# Fitting a Nanobody to an SCP2 Domain

How do you cover a greasy patch of protein while accommodating the polar groups around it? Our target, an SCP2 domain-containing protein from Bacillales, poses that problem. Its helices present leucine, isoleucine and methionine, interspersed with hydroxyls and charged side chains.

Here is the target: MVKTIKEYSLADLMERIEEIFNANPGPLRGFEAVVQYDVYGEDKGTYQHTFKDGKLTIIKGVETTPHCTMQLSYDNFKKFVLGKQSGTMALLTGKVRVVGNISIGLKIESILRRYNIREPF

And here is our starting binder, a nanobody: QVQLVESGGGMVQPGGSLRLSCAASGFIFNNSLLGWVRRAPGKGPEWVSSINHDGGITLYADSVKGRFTISRDNAKNTLYLQMNSLKPEDTALYYCAKIAATKNVNFSDWGQGTQVTVSS

Here is the predicted structure of the unmutated complex.
């Protein structure tokens, strides 16, 4: 039976994101940034996404100073990753807070839309 | 004081085109992330499109991709939305929005909107 994205833990979702991005790294070409996610709610944790050399590396915790930090609930993180909640609308309605370079947040959203991270069957 | 003034709306038939403008003042325009949001009758706000500070990154809702083009002219402090191949479901009040990325900024910097009506 296919596990829906609603059933993923935060850790599982982070592993899935890393797998999907690195399996088709074309959209990552030329993009360098450290993006931090401070996730709270039903599942929580701090993760850093490092984009470098056409590759995404995800670690749990804080190892470098991020260029952009997104602070949001796990539910809103899932909606953002699935493209069900635009980053613009989430910011305007207070569902996400961004610290640092907001243009990196928009770039991340544009990259996410080029991948099929939709619910597995 | 942030000011966003939308214009360019009107009535068009399906398949028609309109170009919306948003004149901005009261903030550093060329350092801002901007967007278009619309409200159809009886519905809540719906995100349409976003653009980063220099126009290098643009995003579109799936419902408008390929038909609408967001752009900005930082010399004129103006944001645009070119709307082509308009459909009745595009009927809405269209708002220009400034997106803030700080912990203590007012988050609802919107204009009053400009009405777009697409009637068959």
């Amino acid at each position: 039976m296919v596990k829906t994205i609603k059933e993923y833990s935060l850790a599982d979702l982070m592993e899935r994101i890393e797998e999907i991005f690195n399996a088709n790294p074309g959209p990552l070409r030329g993009f360098e940034a450290v993006v931090q996610y401070d996730v709270y709610g039903e599942d929580k944790g701090t993760y850093q996404h490092t984009f470098k050399d056409g590759k995404l590396t995800i670690i749990k915790g804080v190892e470098t100073t991020p260029h952009c930090t997104m602070q949001l609930s796990y539910d809103n993180f899932k909606k953002f990753v699935l493209g069900k909640q635009s980053g613009t609308m989430a910011l305007l309605t207070g569902k996400v807070r961004v610290v640092g370079n907001i243009s990196i947040g928009l770039k991340i959203e544009s990259i996410l839309r080029r991948y099929n991270i939709r619910e597995p069957f | 004081q942030v000011q966003l003034v939308e214009s360019g709306g009107g009535m068009v038939q399906p398949g028609g085109s309109l170009r919306l403008s948003c004149a901005a003042s009261g903030f550093i325009f060329n350092n801002s992330l901007l967007g278009w949001v619309r409200r159809a009758p009886g519905k809540g706000p719906e995100w349409v499109s976003s653009i980063n500070h220099d126009g290098g990154i643009t995003l579109y809702a799936d419902s408008v991709k390929g038909r609408f083009t967001i752009s900005r002219d930082n010399a004129k402090n103006t944001l645009y939305l070119q709307m082509n191949s308009l459909k009745p479901e595009d009927t809405a009040l269209y708002y220009c929005a400034k997106i803030a990325a700080t912990k203590n900024v007012n988050f609802s910097d919107w204009g009053q909107g400009t009405q777009v009506t697409v009637s068959s």

Numbering runs sequentially along each chain, with no antibody scheme. Every structure and outcome I describe is a computed prediction, untested by experiment. We compare each mutant with the working design, the best so far, and carry a change forward only if it ranks higher.

## 1. Ile99→Trp

The Ile99→Trp mutant is predicted to lose a great deal of affinity. Ile99, in the binder's CDR3 loop, rests against the target's Thr88 and Leu91. With tryptophan, no reliable binding arrangement emerges. I suspect the rigid double ring cannot fit the space isoleucine fills.

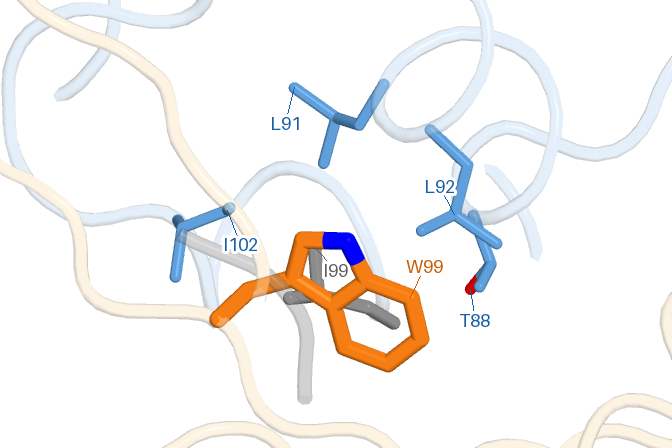
Ile99→Trp, with the old side chain gray, the new one orange, and target Thr88, Leu91, Leu92 and Ile102 blue. Throughout, dashed lines are the polar contacts of just the one model drawn; the text counts only contacts that most of the models share.

## 2. Leu59→Asp

Relative to the working design, Leu59→Asp makes a far poorer predicted binder. This CDR2 leucine lies against target Leu106, Glu109 and Ser110, and the mutant cannot be placed with confidence. Aspartate gives up hydrophobic surface and would bring a negative charge near Glu109, both plausible penalties.

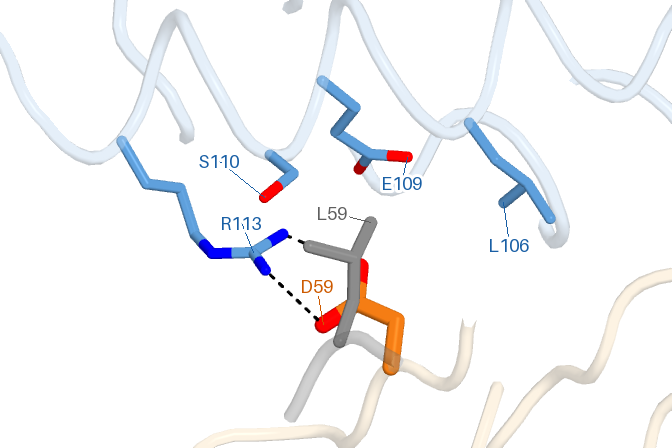
Leu59→Asp beside target Leu106, Glu109, Ser110 and Arg113.

## 3. Leu59→His

If I had to sum up the prediction for Leu59→His, it'd be much worse. Leucine's contacts along the target helix give way to an uncertain complex. Histidine is usually uncharged, so the trouble at this position probably extends beyond charge to polarity or shape.

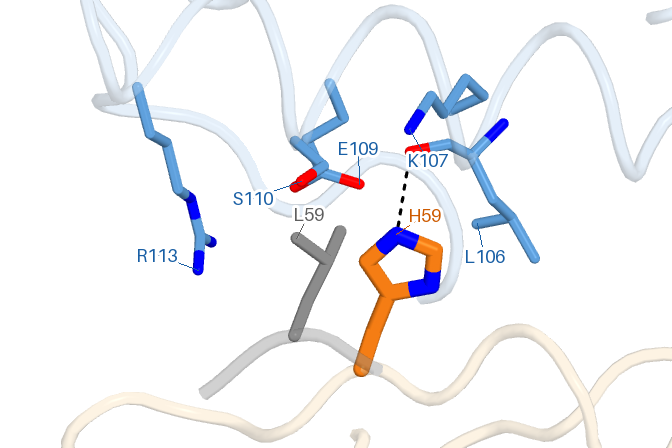
Leu59→His with target Leu106, Lys107, Glu109, Ser110 and Arg113.

## 4. Ile57→Ala

With Ile57→Ala, the binder's computed affinity falls sharply. Ile57 of CDR2 covers target Leu106 and Lys107, and alanine leaves the docking in doubt. A lone methyl group presumably cannot reach the leucine or the hydrocarbon stretch of the lysine.

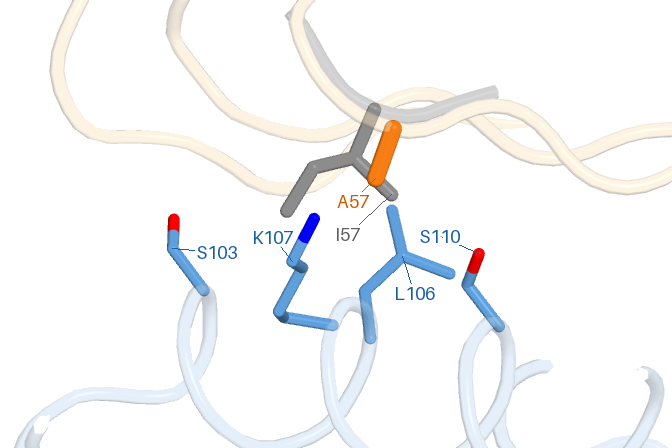
Ile57→Ala opposite target Ser103, Leu106, Lys107 and Ser110.

## 5. Ala101→Val

Ala101→Val gives a predicted binder about equivalent to the working design. Either residue at this CDR3 position touches target Ile102. Elsewhere, binder Asn106 now meets target Arg97, and binder Ser108 meets target Leu92. The added contacts bring no clear benefit, so we keep alanine.

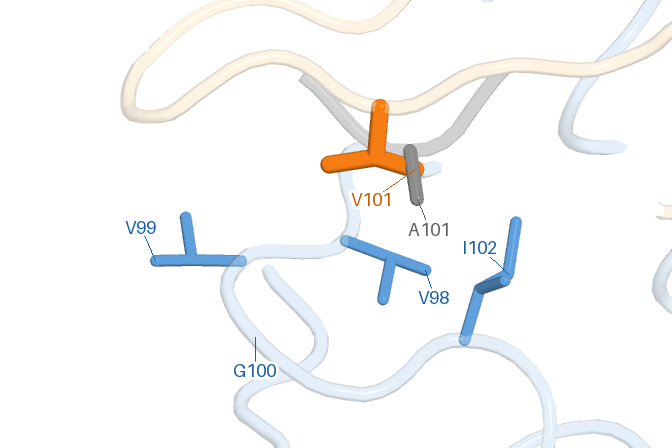
Ala101→Val near target Val98, Val99, Gly100 and Ile102.

## 6. Phe107→Met

In a word, the forecast for Phe107→Met is neutral. Neither the aromatic ring nor the flexible thioether holds a lasting contact with the target, which may explain this CDR3 position's tolerance. Phenylalanine stays.

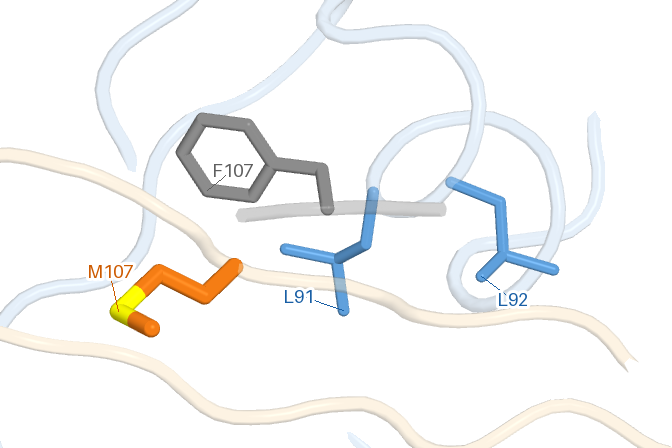
Phe107→Met, shown with target Leu91 and Leu92.

## 7. Ser50→Gln

The Ser50→Gln mutant suffers a large loss of modelled affinity. In CDR2, Ser50 hydrogen-bonds to target Thr88 and sits against Leu106. Glutamine can hydrogen-bond too, yet it yields no convincing complex. Its longer side chain probably overshoots the partner and crowds the interface.

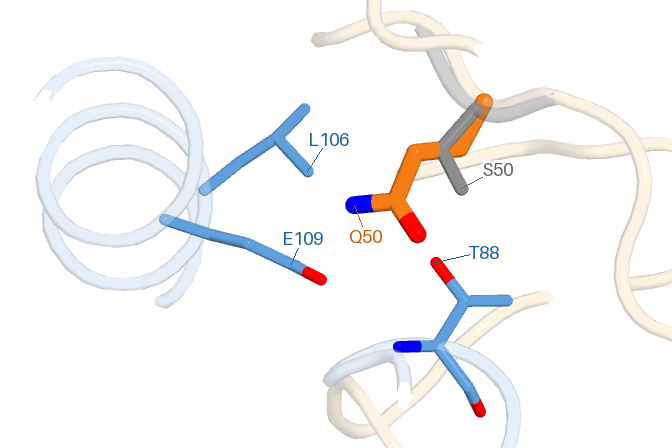
Ser50→Gln laid onto the earlier pose, with target Thr88, Leu106 and Glu109.

## 8. Ile57→His

Compared with the working design, Ile57→His is expected to bind far more poorly. Isoleucine leans on target Leu106 and Lys107, while histidine finds no dependable placement. Taken with alanine, this suggests the position needs both reach and aliphatic character.

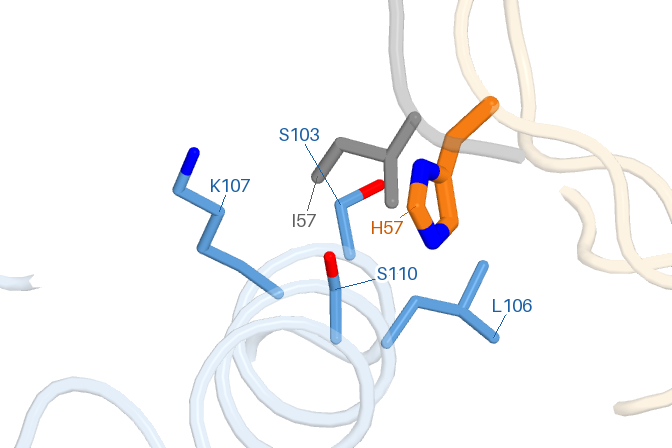
Ile57→His alongside target Ser103, Leu106, Lys107 and Ser110.

## 9. Leu59→Phe

My summary of the computed result for Leu59→Phe is far worse. Phenylalanine is hydrophobic, but nothing trustworthy replaces leucine's fit against target Leu106, Glu109 and Ser110. Since an acid, a polar ring and a nonpolar ring all fare badly, I infer that leucine's shape matters.

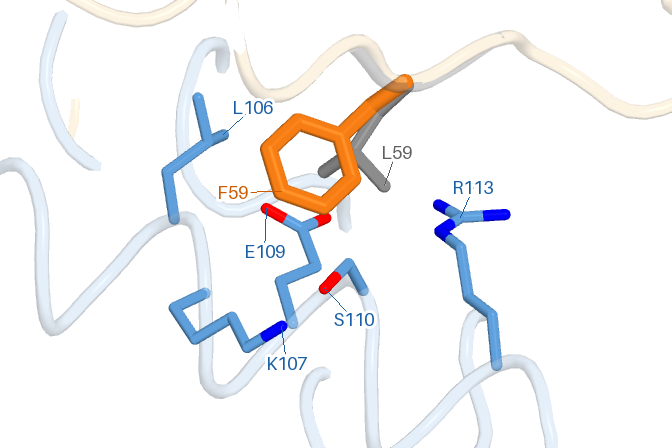
Leu59→Phe superimposed on the earlier pose, with target Leu106, Lys107, Glu109, Ser110 and Arg113.

## 10. Ser108→Trp

The Ser108→Trp mutant loses predicted affinity. Ser108 in CDR3 only grazes target Leu92, whereas tryptophan presses on both Leu91 and Leu92. Meanwhile, binder Ala97 loses its own contact with Leu92. The large ring may win its place at the expense of neighbouring packing.

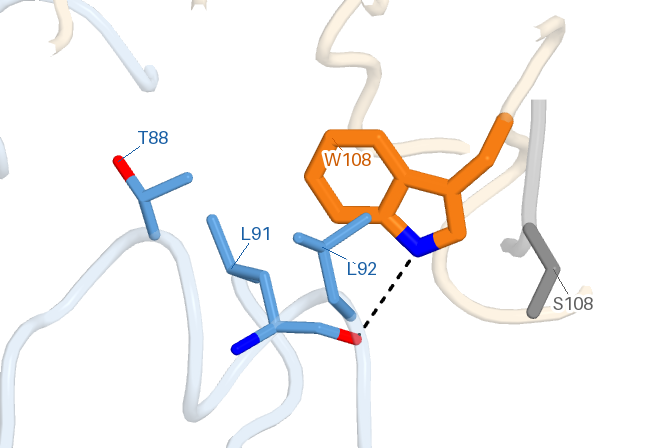
Ser108→Trp by target Thr88, Leu91 and Leu92.

## 11. Ile99→Tyr

Against the working design, Ile99→Tyr makes a poorer modelled binder. The nanobody docks differently: tyrosine hydrogen-bonds to target Thr88 and trades isoleucine's contact with Leu91 for Met89 and Leu92. I read this as another sign that an aromatic ring doesn't suit the original fit.

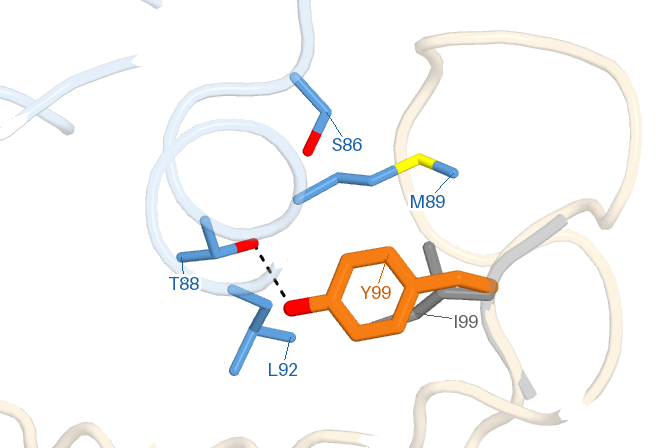
Ile99→Tyr, the old binder laid onto the new pose, with target Ser86, Thr88, Met89 and Leu92.

## 12. Lys103→Asp

For Lys103→Asp, the predicted verdict is much worse. This CDR3 lysine merely brushes target Arg97, yet with aspartate the complex becomes uncertain. You might expect an acid to welcome a nearby arginine; the contacts don't explain this result.

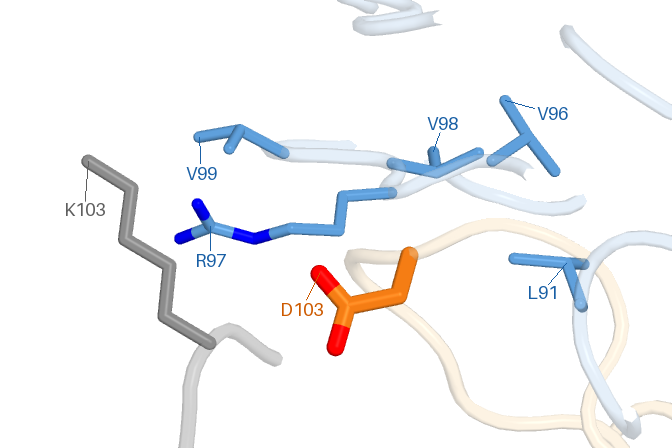
Lys103→Asp overlaid on the earlier pose, with target Leu91, Val96, Arg97, Val98 and Val99.

## 13. Lys103→Trp

Lys103→Trp costs the binder computed affinity. Lysine's glancing contact with target Arg97 goes, tryptophan finds no consistent partner, and binder Ala101 lets go of target Ile102. Perhaps both replacements of this lysine disturb the shape of CDR3.

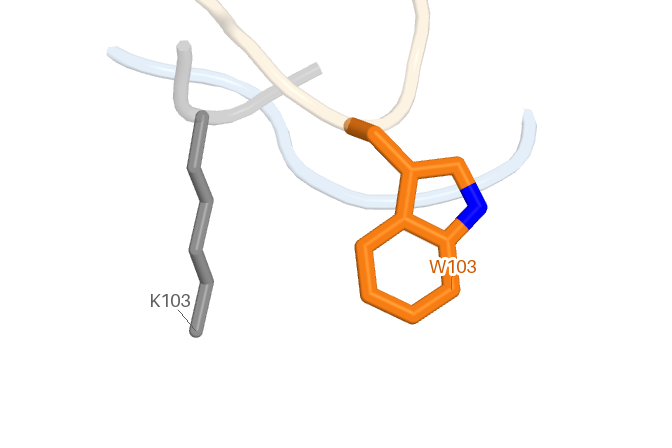
Lys103→Trp, the old binder laid onto the new pose, with no target residue close enough to draw.

## 14. Ile99→Gly

Next to the working design, Ile99→Gly is a far weaker predicted binder. Glycine removes the side chain that meets target Thr88 and Leu91, and no well-defined complex remains. A cavity or a looser loop could be responsible. Apparently this position needs filling, though without an aromatic ring's bulk.

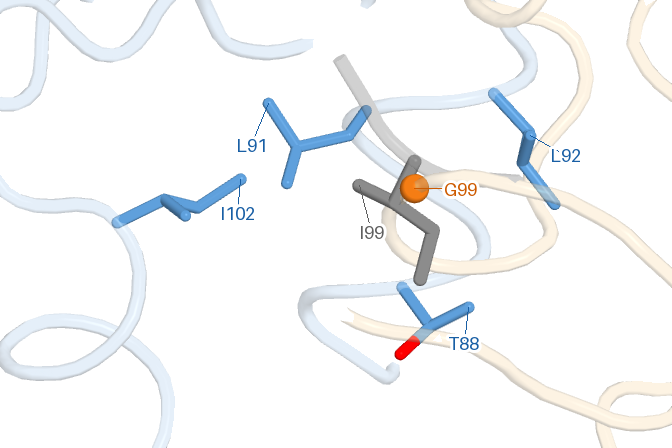
Ile99→Gly placed on the earlier pose, with target Thr88, Leu91, Leu92 and Ile102.

## 15. Ser108→His

The Ser108→His mutant is predicted to gain affinity. Where serine hardly reaches target Leu92, histidine nestles against it and hydrogen-bonds to its backbone. Binder Asn106 also gains contact with target Arg97 and a hydrogen bond to the backbone of Val98, though binder Ala101 releases target Ile102.

Smaller than tryptophan, histidine seems able to reach Leu92 without displacing binder Ala97. This mutant becomes our working design.

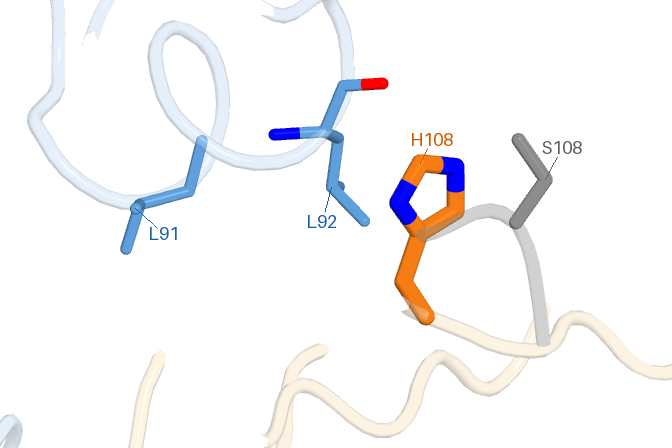
Ser108→His, the old binder laid onto the new pose, with target Leu91 and Leu92.

## 16. Ser32→Asp

One word covers the prediction for Ser32→Asp: better. Neither residue at this CDR1 position steadily touches the target, so the contacts offer no explanation. An effect on loop shape or longer-range electrostatics is conceivable. We carry Asp32 forward with His108.

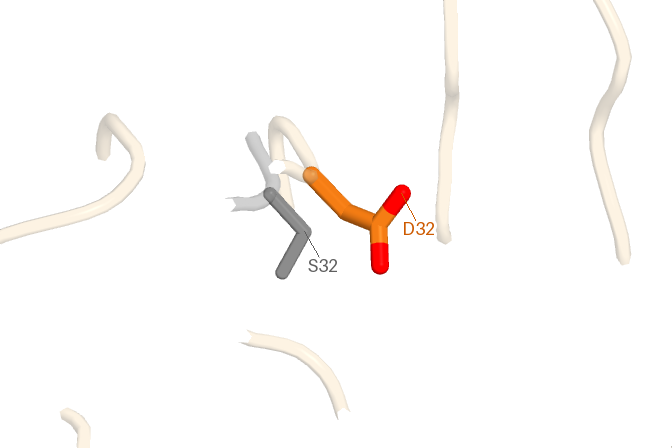
Ser32→Asp, with no target residue within drawing range.

## 17. Val105→Gly

Relative to that working design, Val105→Gly makes a better predicted binder. Before and after, this CDR3 position just skims target Arg97. The differences lie elsewhere: binder Asn31 now hydrogen-bonds to the backbone of target Gly100 and Ile102 and rests on Ile102, while the backbone of binder Asn104 loses its hydrogen bond to Arg97.

Glycine permits backbone angles that branched valine resists, which may let the loops settle differently. Gly105 joins the working design.

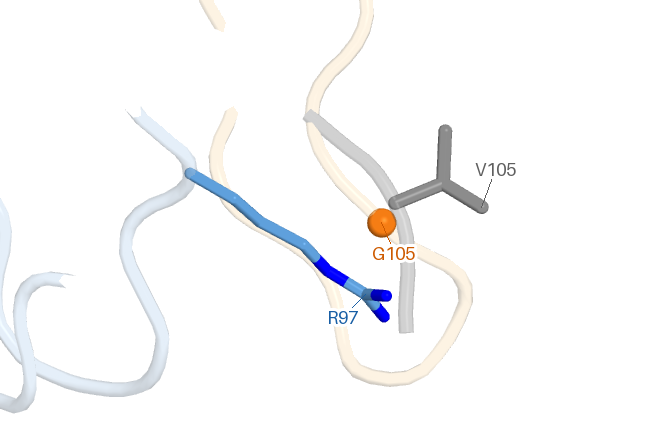
Val105→Gly near target Arg97.

## 18. Gly105→Glu

The Gly105→Glu mutant loses modelled affinity. Despite their opposite charges, glutamate, like glycine, scarcely touches target Arg97. Binder Asn104 regains its backbone hydrogen bond to that arginine, and binder Asn31 loses its hold on target Gly100 and Ile102. Valine shows the same pattern, suggesting that either side chain steers the loop toward a less favorable arrangement. We keep glycine.

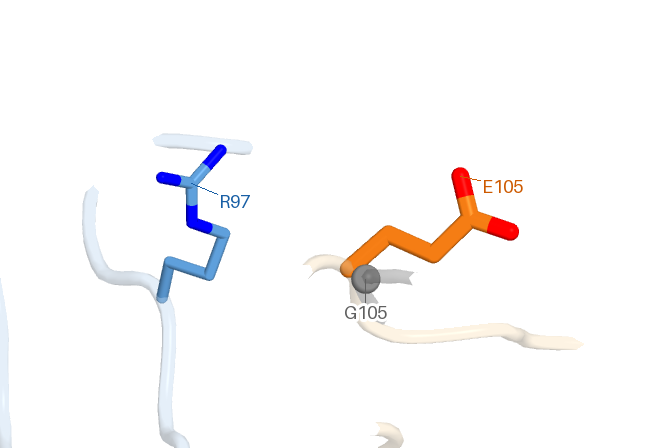
Gly105→Glu beside target Arg97.

## What this target wants

The best design overall carries Ser32→Asp + Val105→Gly + Ser108→His and is predicted to bind far better than the start, with a confidently modelled interface.

Here is its sequence: QVQLVESGGGMVQPGGSLRLSCAASGFIFNNDLLGWVRRAPGKGPEWVSSINHDGGITLYADSVKGRFTISRDNAKNTLYLQMNSLKPEDTALYYCAKIAATKNGNFHDWGQGTQVTVSS

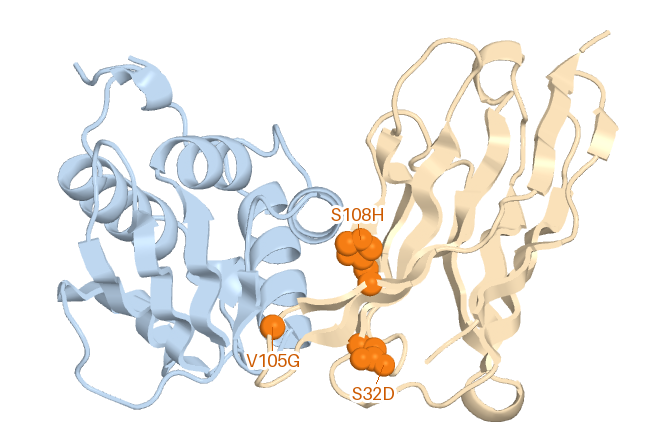
The whole final complex, target pale blue and binder pale orange, with the changes Ser32→Asp + Val105→Gly + Ser108→His as orange spheres.

The predictions favor medium-sized aliphatic side chains against the target's helices: binder Ile57 and Leu59 around target Leu106, and binder Ile99 against target Thr88, Leu91 and Leu92. They also favor little Ser50 as the binder's hydrogen-bond partner for Thr88. Around these, binder Leu33, Val37, Trp47 and Trp110 supply more packing, Asn52 and His53 hydrogen-bond to target Ser103, and binder Asp62 forms a salt bridge with target Arg113, although no mutant probes those roles.

Elsewhere on the binder, the predictions prefer histidine at 108, which still lies against target Leu92 in the final model, though its hydrogen bond does not persist. They also prefer aspartate at 32, lysine at 103 and glycine at 105, all with little direct contact. Binder Asn31 and Asn106 engage the target's backbone.

What should we avoid? The computed results argue against rings at 57, 59 and 99, shrinking 57 or 99, glutamine at 50, tryptophan at 103 or 108, and acids at 59, 103 or 105. They favor preserving the snug hydrophobic core while letting the surrounding loops reach the target's exposed backbone.